The target is a cupin domain-containing protein from Balneolaceae, possibly a single domain of it.

Target sequence: MAKKEGQFFTKEKTKVETLERGIHHWFSRPDITESDDLIVVKVDLEPGGGHPFHIHPTMDEVIYIISGQAEQWLEKDVKNLGPGEAVYIPKKMVHATFNSGKEALSFLAILSPAADLEGSMVYVDKEEPWKSLKKSAN

Starting nanobody, numbered sequentially along the chain: QVKLEESGGGLVQAGGSLRLSCAASGSLSRLLFVGWFRQAPGKEREFVADILIPLNITYYADSVKGRFTIYRDNYKNTVYLQMNSLKPEDTAVYYCNAIELGSSDEYWGQGTQVTVSS

Structure prediction before any mutation:
């Protein structure tokens, strides 16, 4: 019976991906931890950054705010979330997260079960009604 | 309000094939997901397959991957489940499910029985 090994994610050993307006720090993903149960990523978003309206077709998600302020959408509802606050997003629910403020936003995203990364985030921001609700932070 | 009408269930020998149909009362373009769940006696309802309609992306449960194919016909506003290489454990009532685009409203069909004999 093969056993998975625990892993430390120090700054030097953490897989980091730089995006146009943000940084992803991966702590669990099938190709990193071989976990079928958890995806865990810390997301840093510059002012004006965000994840436009999208779905996780097979995964539930919790977003926990570490620092900054998040403009968080669930379907057509919106709320500003600050440090220590969170949102639960069931699979197939359209949602979006924006940094509409002047300071950096940092949050932890936890998704389960783990899914193919190419299919894990499906954008619908070009479909109505989402196309008209919120433009990405410009 | 969306109504879903299922058909195509029946009795089939193991190794055989069936095609289920789910006709929607309106355009498929007003839906976010259309798909299938199933429930065997004494068991919880389980996911089988669905389509994310705006992008035509399909998803399958591991237990049916490679044997079942979900696809749609926009002209007929119908979603099909082609079930090949059927096994006795595929015996269940199959339900069509749809989620409306722009809301969380969920709709279910009445179910169609699929029975796979050994």
């Amino acid at each position: 019976m093969a056993k998975k090994e625990g892993q430390f994610f120090t700054k030097e050993k953490t897989k980091v991906e730089t995006l146009e307006r943000g940084i992803h720090h991966w702590f669990s993903r099938p190709d990193i931890t071989e976990s079928d149960d958890l995806i865990v990523v810390k997301v840093d978003l510059e002012p004006g950054g965000g994840h436009p309206f999208h779905i996780h077709p097979t995964m539930d998600e919790v977003i926990y705010i570490i620092s900054g302020q998040a403009e968080q959408w669930l379907e057509k509802d919106v709320k500003n979330l600050g440090p220590g606050e969170a949102v639960y997003i069931p699979k197939k629910m359209v949602h979006a997260t924006f940094n509409s403020g002047k300071e950096a936003l940092s949050f932890l995203a936890i998704l389960s079960p783990a899914a193919d990364l190419e299919g894990s985030m499906v954008y619908v921001d070009k479909e109505e009604p989402w196309k008209s609700l919120k433009k990405s932070a410009n | 309000q969306v109504k879903l009408e299922e058909s195509g269930g029946g009795l089939v020998q193991a190794g055989g094939s069936l095609r289920l149909s789910c006709a929607a009362s309106g355009s498929l373009s007003r839906l976010l997901f259309v798909g299938w769940f199933r429930q065997a006696p004494g068991k919880e309802r389980e996911f089988v397959a669905d389509i994310l309609i705006p992008l035509n992306i399909t998803y399958y449960a591991d237990s049916v991957k490679g044997r079942f194919t979900i696809y749609r016909d926009n002209y007929k506003n119908t979603v099909y489940l082609q079930m090949n290489s059927l096994k006795p454990e595929d015996t269940a009532v199959y339900y069509c499910n749809a989620i409306e685009l722009g809301s969380s409203d969920e709709y279910w069909g009445q179910g169609t029985q699929v029975t796979v004999s050994s």

All structures and binding outcomes here are computed predictions, and none comes from an assay.

The first round swaps D50Q in the binder's CDR2 and G102L in CDR3. Judged against the starting baseline, the pair confers diminished predicted binding. Binder Asp50 forms a salt bridge with target Lys92, which neutral glutamine cannot keep, while Gly102 only grazes target Glu75, Lys76 and Trp130. The variant has no reliable placement, so the lost charge is only a plausible cause.

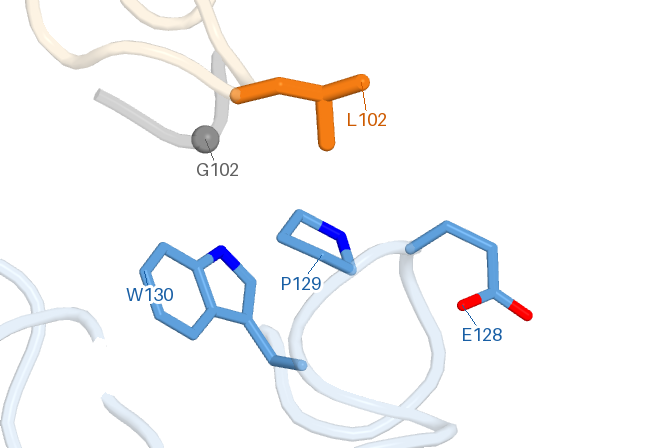
G102L laid onto the earlier pose beside target Glu128, Pro129 and Trp130, with the old side chain gray, the new one orange and target residues blue. Throughout, dashed lines are the polar contacts of just the one model drawn; the text goes by what most predictions agree on, which may be fewer bonds.

Carrying L32F, L52I, Y59D and G102P, the binder is predicted to bind worse than the baseline. Its Leu32, in CDR1, and Leu52 both rest on target Ile55, with Leu52 also reaching Val122, and its Tyr59 lies against target Pro57. The swaps reshape this nonpolar patch, add a charge and stiffen CDR3. No dependable pose emerges to show which matters.

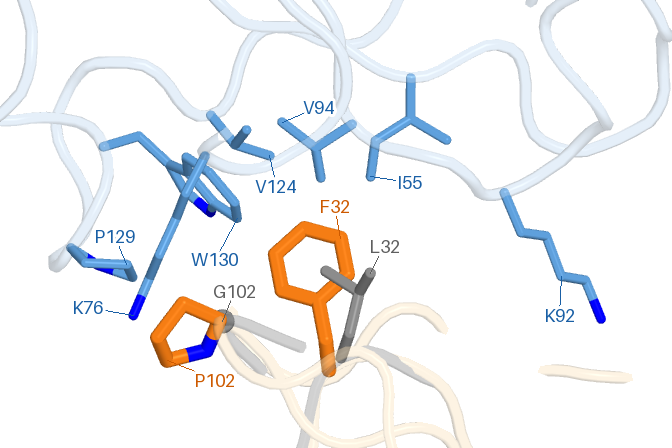
G102P and L32F laid onto the earlier pose, with target Ile55, Lys92, Val94 and Trp130.

Next the binder is changed by L32I and I57Y, and the predicted result is impairment. Isoleucine branches closer to the backbone than leucine, which may spoil the fit of binder position 32 on target Ile55. Tyrosine adds bulk where binder Ile57 just brushes target Val122. The new contacts remain unresolved.

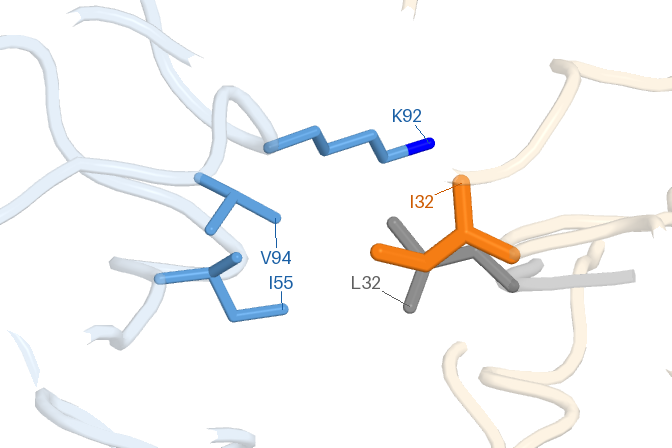
L32I with target Ile55, Lys92 and Val94.

Against the baseline, N56D, G102Q, S103T and S104F together reduce modelled binding. Binder Asn56 has no lasting contact and Gly102 and Ser103 only marginal ones, but Ser104 makes a hydrogen bond to target Glu75 that a phenylalanine side chain cannot. With no settled pose and three neighboring CDR3 residues altered, the cause stays open.

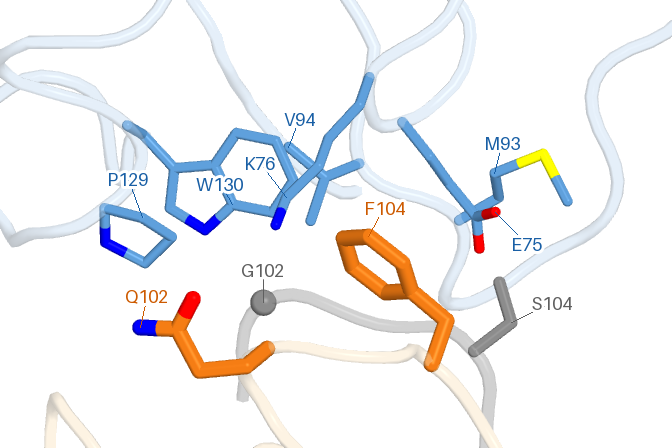
S104F and G102Q with target Glu75, Lys76, Met93 and Trp130.

With L32W and S104W, the binder is predicted to bind far better than the baseline. Where binder Leu32 met only target Ile55, Trp32 also covers Val94 and Val124 and hydrogen-bonds to the backbone of Lys92. Binder Trp104 gives up serine's bond to target Glu75 and lies across Pro90, Lys92 and Met93, while binder Ile99 eases off Lys92.

Broad indole rings suit these loops, where even lysine offers a long nonpolar stem. The added burial probably outweighs the lost contacts, though the swaps share the credit. Both carry forward.

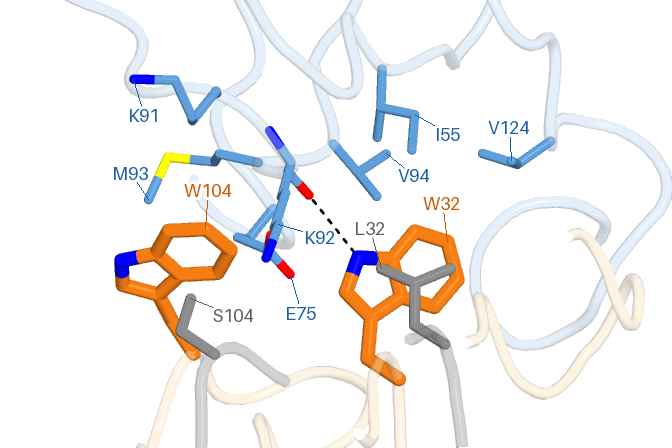
L32W and S104W with target Ile55, Glu75, Lys92, Met93, Val94 and Val124.

The swaps I57V and I99V follow, and the prediction is severe impairment. The binder's Ile57 and Ile99 make only glancing contact with target Val122 and Lys92, respectively, and each loses just one carbon. Yet the variant cannot be placed reliably, and these contacts do not explain so large a drop.

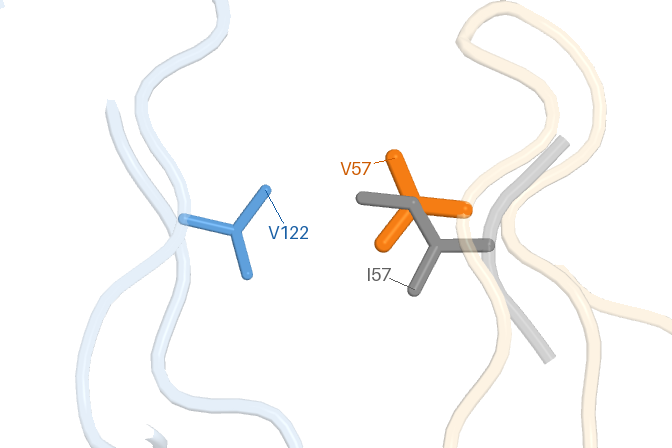
I57V with target Val122.

Judged against the baseline, D50T and L101Y confer greatly diminished predicted binding. Threonine removes the charge pairing binder Asp50 with target Lys92, and tyrosine puts a larger ring where binder Leu101 rests on target Pro129. As with D50Q, no clear pose survives, which hints that the salt bridge matters, although a second swap again clouds the reading.

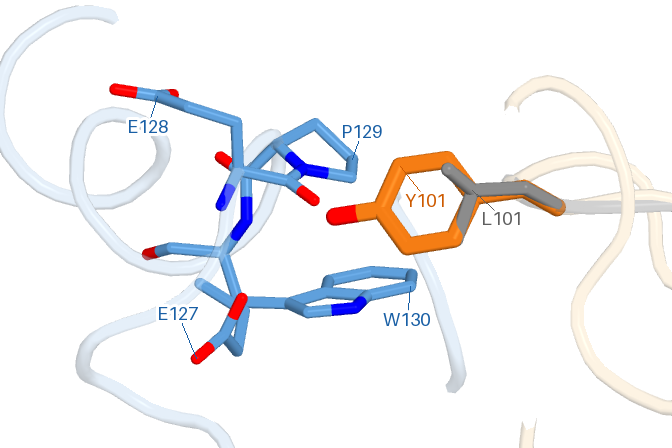
L101Y laid onto the earlier pose, with target Glu127, Glu128, Pro129 and Trp130.

Carrying L52Y, P54A, L55M and I57F, all in CDR2, the binder is expected to bind far worse than the baseline. It also docks differently. Binder position 52 leaves target Ile55 for Pro52 and Asp125, hydrogen-bonding to the latter, and Phe57 moves from target Val122 to Pro52 and Tyr123.

Binder positions 54 and 55 both abandon target Glu127: Ala54 pairs backbone to backbone with Arg21, and Met55 settles against Leu19, Leu45, Gly49 and Gly50. The bulkier loop may no longer fit the original site, and its new contacts apparently do not compensate.

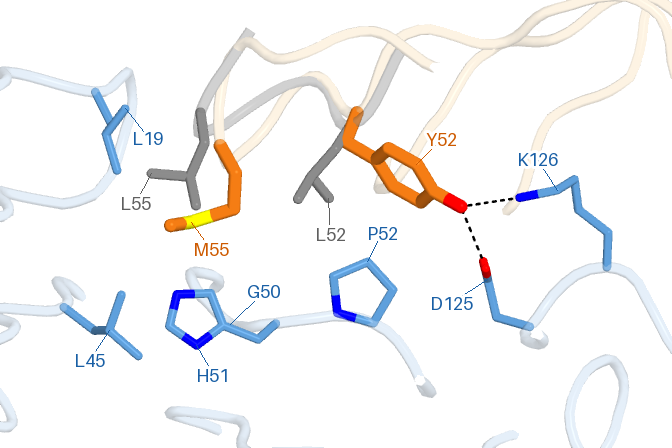
L55M and L52Y, with the old binder laid onto the new pose, beside target Leu19, Leu45, Pro52 and Asp125.

The binder is next changed by P54Y, I57L, Y59S and S103G, and modelled binding suffers heavily. Serine removes the ring that binder Tyr59 lays on target Pro57, and tyrosine replaces the rigid Pro54 at the edge of target Glu127. Binder Ile57 and Ser103 are only lightly engaged. Lost packing or an altered CDR2 shape could be responsible, but there is no trustworthy pose to check.

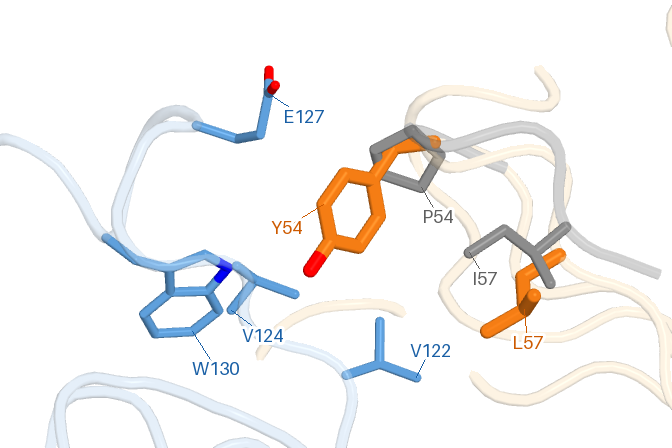
P54Y and I57L with target Val122, Val124, Glu127 and Trp130.

Relative to the baseline, W32Q and F33W confer improved predicted binding. Binder Gln32 surrenders tryptophan's packing and hydrogen bond, merely skimming target Ile55, Val94 and Trp130. Next door, Phe33 sat on target Ile55 and Lys92; Trp33 sits on Pro57 and Lys92 and takes over the bond to the Lys92 backbone. Binder Trp104 also gains contact with target Glu75.

The indole in effect moves one place along CDR1. Unlike phenylalanine it can both pack and donate a hydrogen bond, and it seems better placed here, perhaps helped by a slimmer neighbor. Both swaps join the baseline.

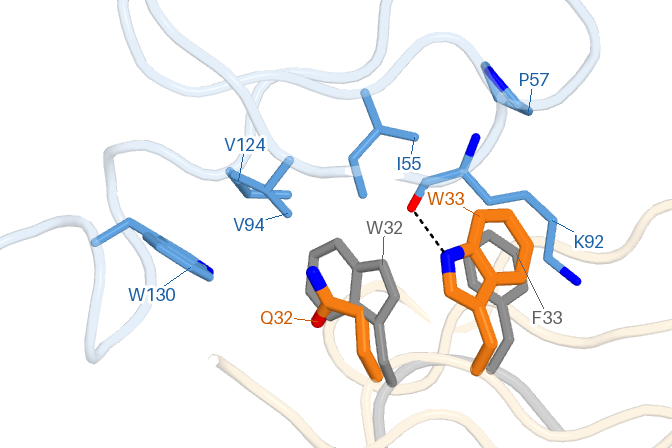
W32Q and F33W with target Ile55, Pro57, Lys92, Val94 and Trp130.

With W33F and L55F, the binder is predicted to bind far worse than the baseline. Phenylalanine at binder position 33 lacks a ring NH for the target's Lys92 backbone, and Trp32 is no longer there to stand in. The other swap puts a rigid ring where binder Leu55 meets target Glu127. Either could account for the absence of a credible pose.

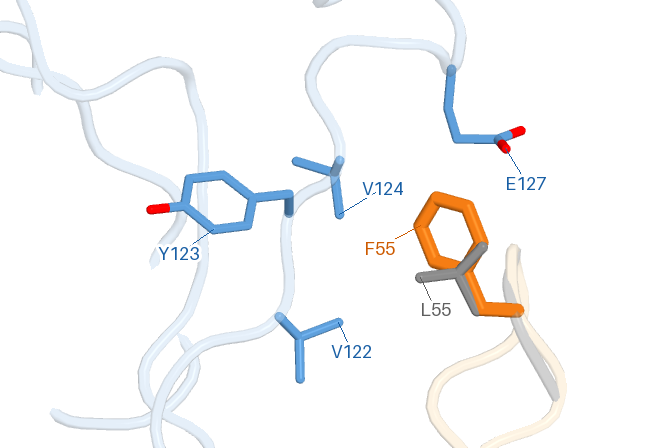
L55F laid onto the earlier pose, with target Val122, Tyr123, Val124 and Glu127.

Next, G102F and W104L change CDR3, and the computed result is strong impairment. Binder Phe102 goes well beyond glycine's light touch, pressing on target Glu75, Lys76, Pro129 and Leu133. Binder Gln32 gains a bond to the target's Lys92 backbone, and both it and Pro54 now meet target Trp130. Binder Leu104, however, keeps target Glu75 and Met93 while losing Lys92. The lost ring may be worth more than all these additions, or bulk at 102 may itself carry a cost.

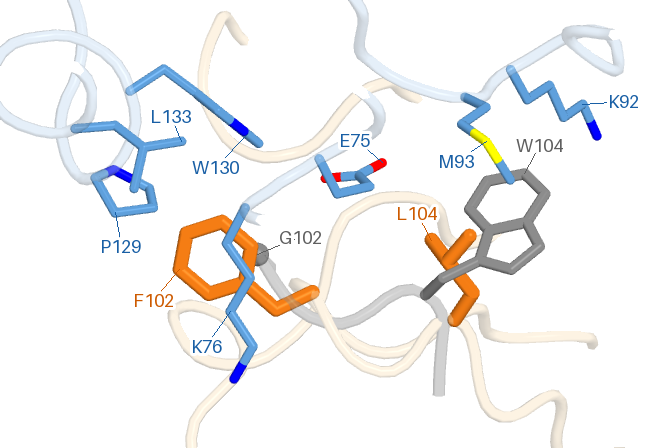
W104L and G102F with target Glu75, Lys76, Lys92, Met93, Pro129 and Leu133.

Judged against the baseline, G102L and W104S confer sharply diminished predicted binding. Binder Leu102 lies against target Lys76, Pro129, Trp130 and Leu133. Ser104 recovers the original hydrogen bond to target Glu75 but leaves Lys92 and Met93. As in the previous round, filling position 102 does not make up for shrinking 104, which suggests that covering Lys92 counts for more.

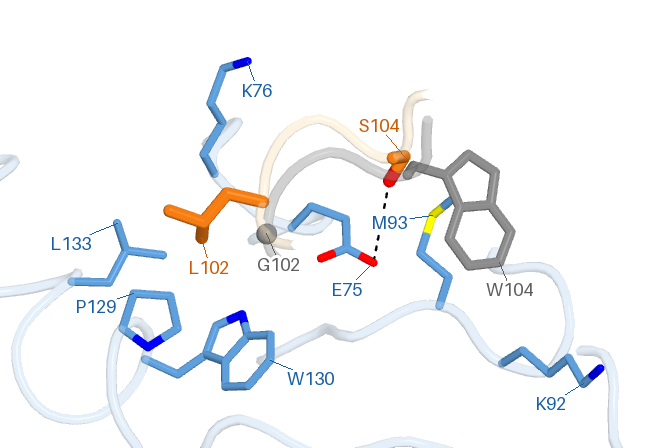
G102L and W104S with target Glu75, Lys92, Met93, Trp130 and Leu133.

Carrying I99G and G102E, the binder is expected to bind far worse than the baseline, even though Trp104 stays. Binder Ile99 hardly reaches target Lys92 but may support CDR3, which glycine would loosen. Glutamate at 102 brings a negative charge near target Glu75, albeit also near Lys76. Both explanations are tentative, since the complex is not reliably modelled.

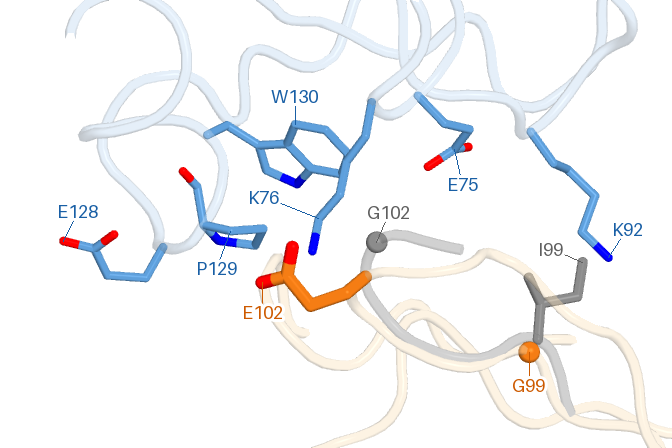
G102E and I99G laid onto the earlier pose, with target Glu75, Lys76, Lys92 and Trp130.

The binder is changed by W33D, Y59F, G102R and S103G, and a large loss of predicted binding follows. Aspartate cannot replace the indole that binder Trp33 spreads over target Pro57 and Lys92, nor donate to the backbone carbonyl. Phe59 retains a ring, while Arg102 and Gly103 alter the lightly engaged stretch near target Glu75. Losing Trp33 is a likely contributor, but no firm pose confirms it.

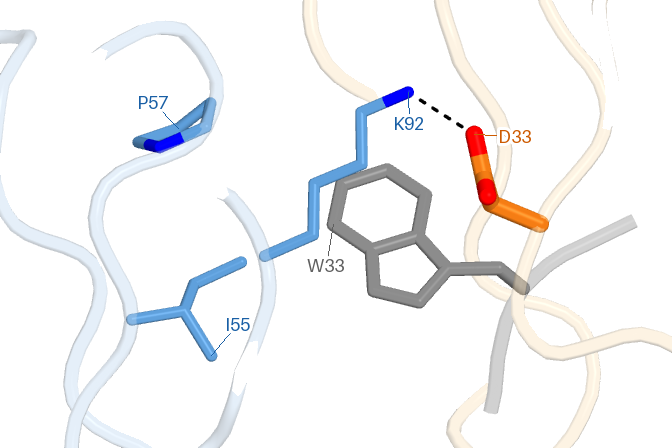
W33D with target Ile55, Pro57 and Lys92.

Against the baseline, I57L, Y59F, L101V and S103N confer essentially no change in predicted binding. Binder Leu57 sits more firmly on target Val122, Phe59 keeps target Pro57, Val101 keeps target Pro129, and Asn103 remains at the fringe of target Glu75. The hydroxyl of Tyr59 thus looks dispensable, and I57L and Y59F were probably not the main trouble in earlier rounds. The baseline stays as it is.

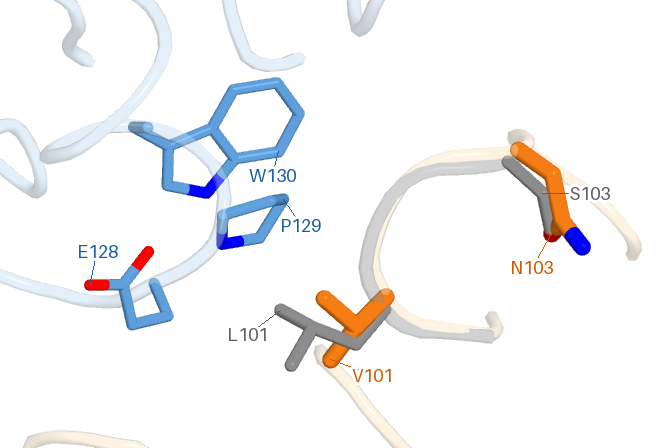
L101V and S103N with target Glu128, Pro129 and Trp130.

With L55K, N56D, L101K and D105E, the binder is predicted to bind better than the baseline. Binder Leu55 simply leaned on the acidic target Glu127; Lys55 keeps that contact, adds a salt bridge and reaches target Val122. Binder Lys101 still rests on target Pro129, and positions 56 and 105 make no sustained contact before or after. Binder Gln32 now packs against target Ile55 and Val94 and hydrogen-bonds to Trp130.

The new charge pair is the most evident explanation, though no variant isolates it. All four swaps carry forward.

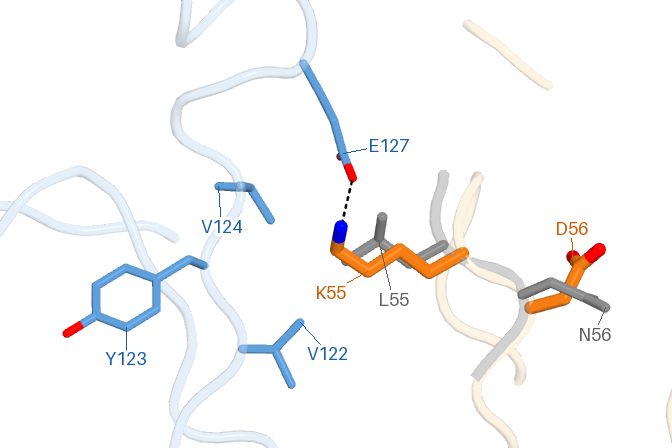
L55K and N56D with target Val122, Tyr123, Val124 and Glu127.

The swaps D50N, L52I, P54A and E100G come next, and the predicted consequence is severe impairment, with no convincing pose. Asparagine keeps the shape of binder Asp50 but loses the charge that holds target Lys92, in line with the other neutral swaps here. Ile52 shifts the branching that faces target Ile55 and Val122, and Ala54 removes the ring on target Glu127. Binder Glu100 has no persistent contact. The blame cannot be divided.

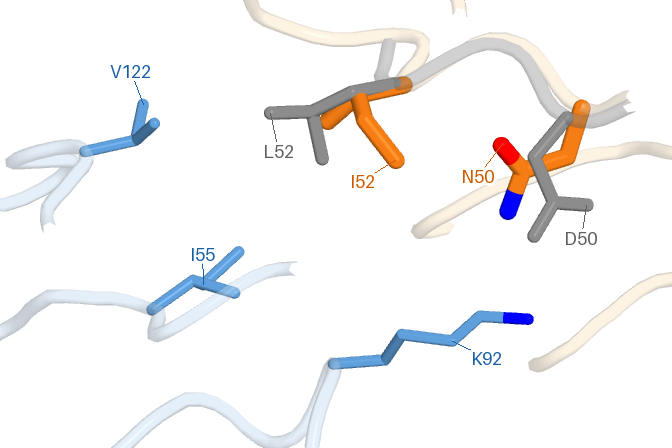
L52I and D50N laid onto the earlier pose, with target Ile55, Lys92 and Val122.

The best design overall carries L32Q, F33W, L55K, N56D, L101K, S104W and D105E. It is predicted to bind far better than the start, with a confidently modelled interface.

Final sequence: QVKLEESGGGLVQAGGSLRLSCAASGSLSRLQWVGWFRQAPGKEREFVADILIPKDITYYADSVKGRFTIYRDNYKNTVYLQMNSLKPEDTAVYYCNAIEKGSWEEYWGQGTQVTVSS

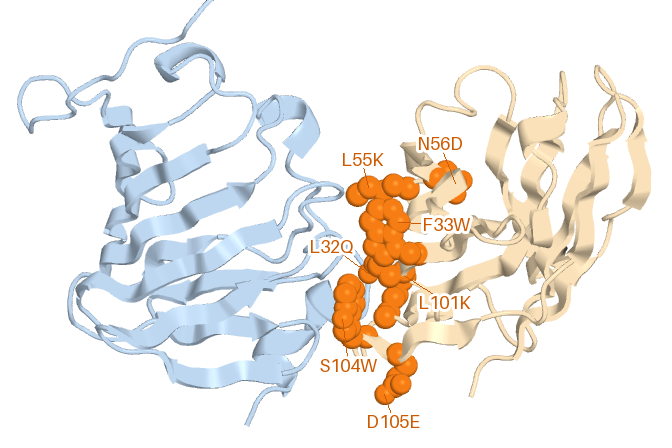
The whole final complex, with the target pale blue, the binder pale orange and side chains that differ from the start as orange spheres.

The predictions favor a binder built around target Lys92. Binder Asp50 pairs with its charge, Trp33 packs on it and bonds to its backbone, and Trp104 covers it together with target Glu75, Pro90 and Met93. Nearby nonpolar surface is served by binder Leu52 on target Ile55 and Val122, by isoleucine or leucine at 57 on Val122, and by an aromatic ring at 59 on target Pro57.

Around this core, the models favor binder Gln32 against target Ile55, Val94 and Trp130, and Pro54 and a positive Lys55 at target Glu127. Binder position 101 accepts leucine, valine or lysine on target Pro129. Gly102, whose backbone bonds to target Glu75 in the final model, is best left alone, as every variant replacing it scores lower in predicted binding.

The predictions also argue against neutralizing Asp50, shrinking Trp33 or Trp104, trimming Ile99, or reshaping Leu52 and Pro54. Each of these cautions rests on combined swaps, so none fixes the cost of a single residue.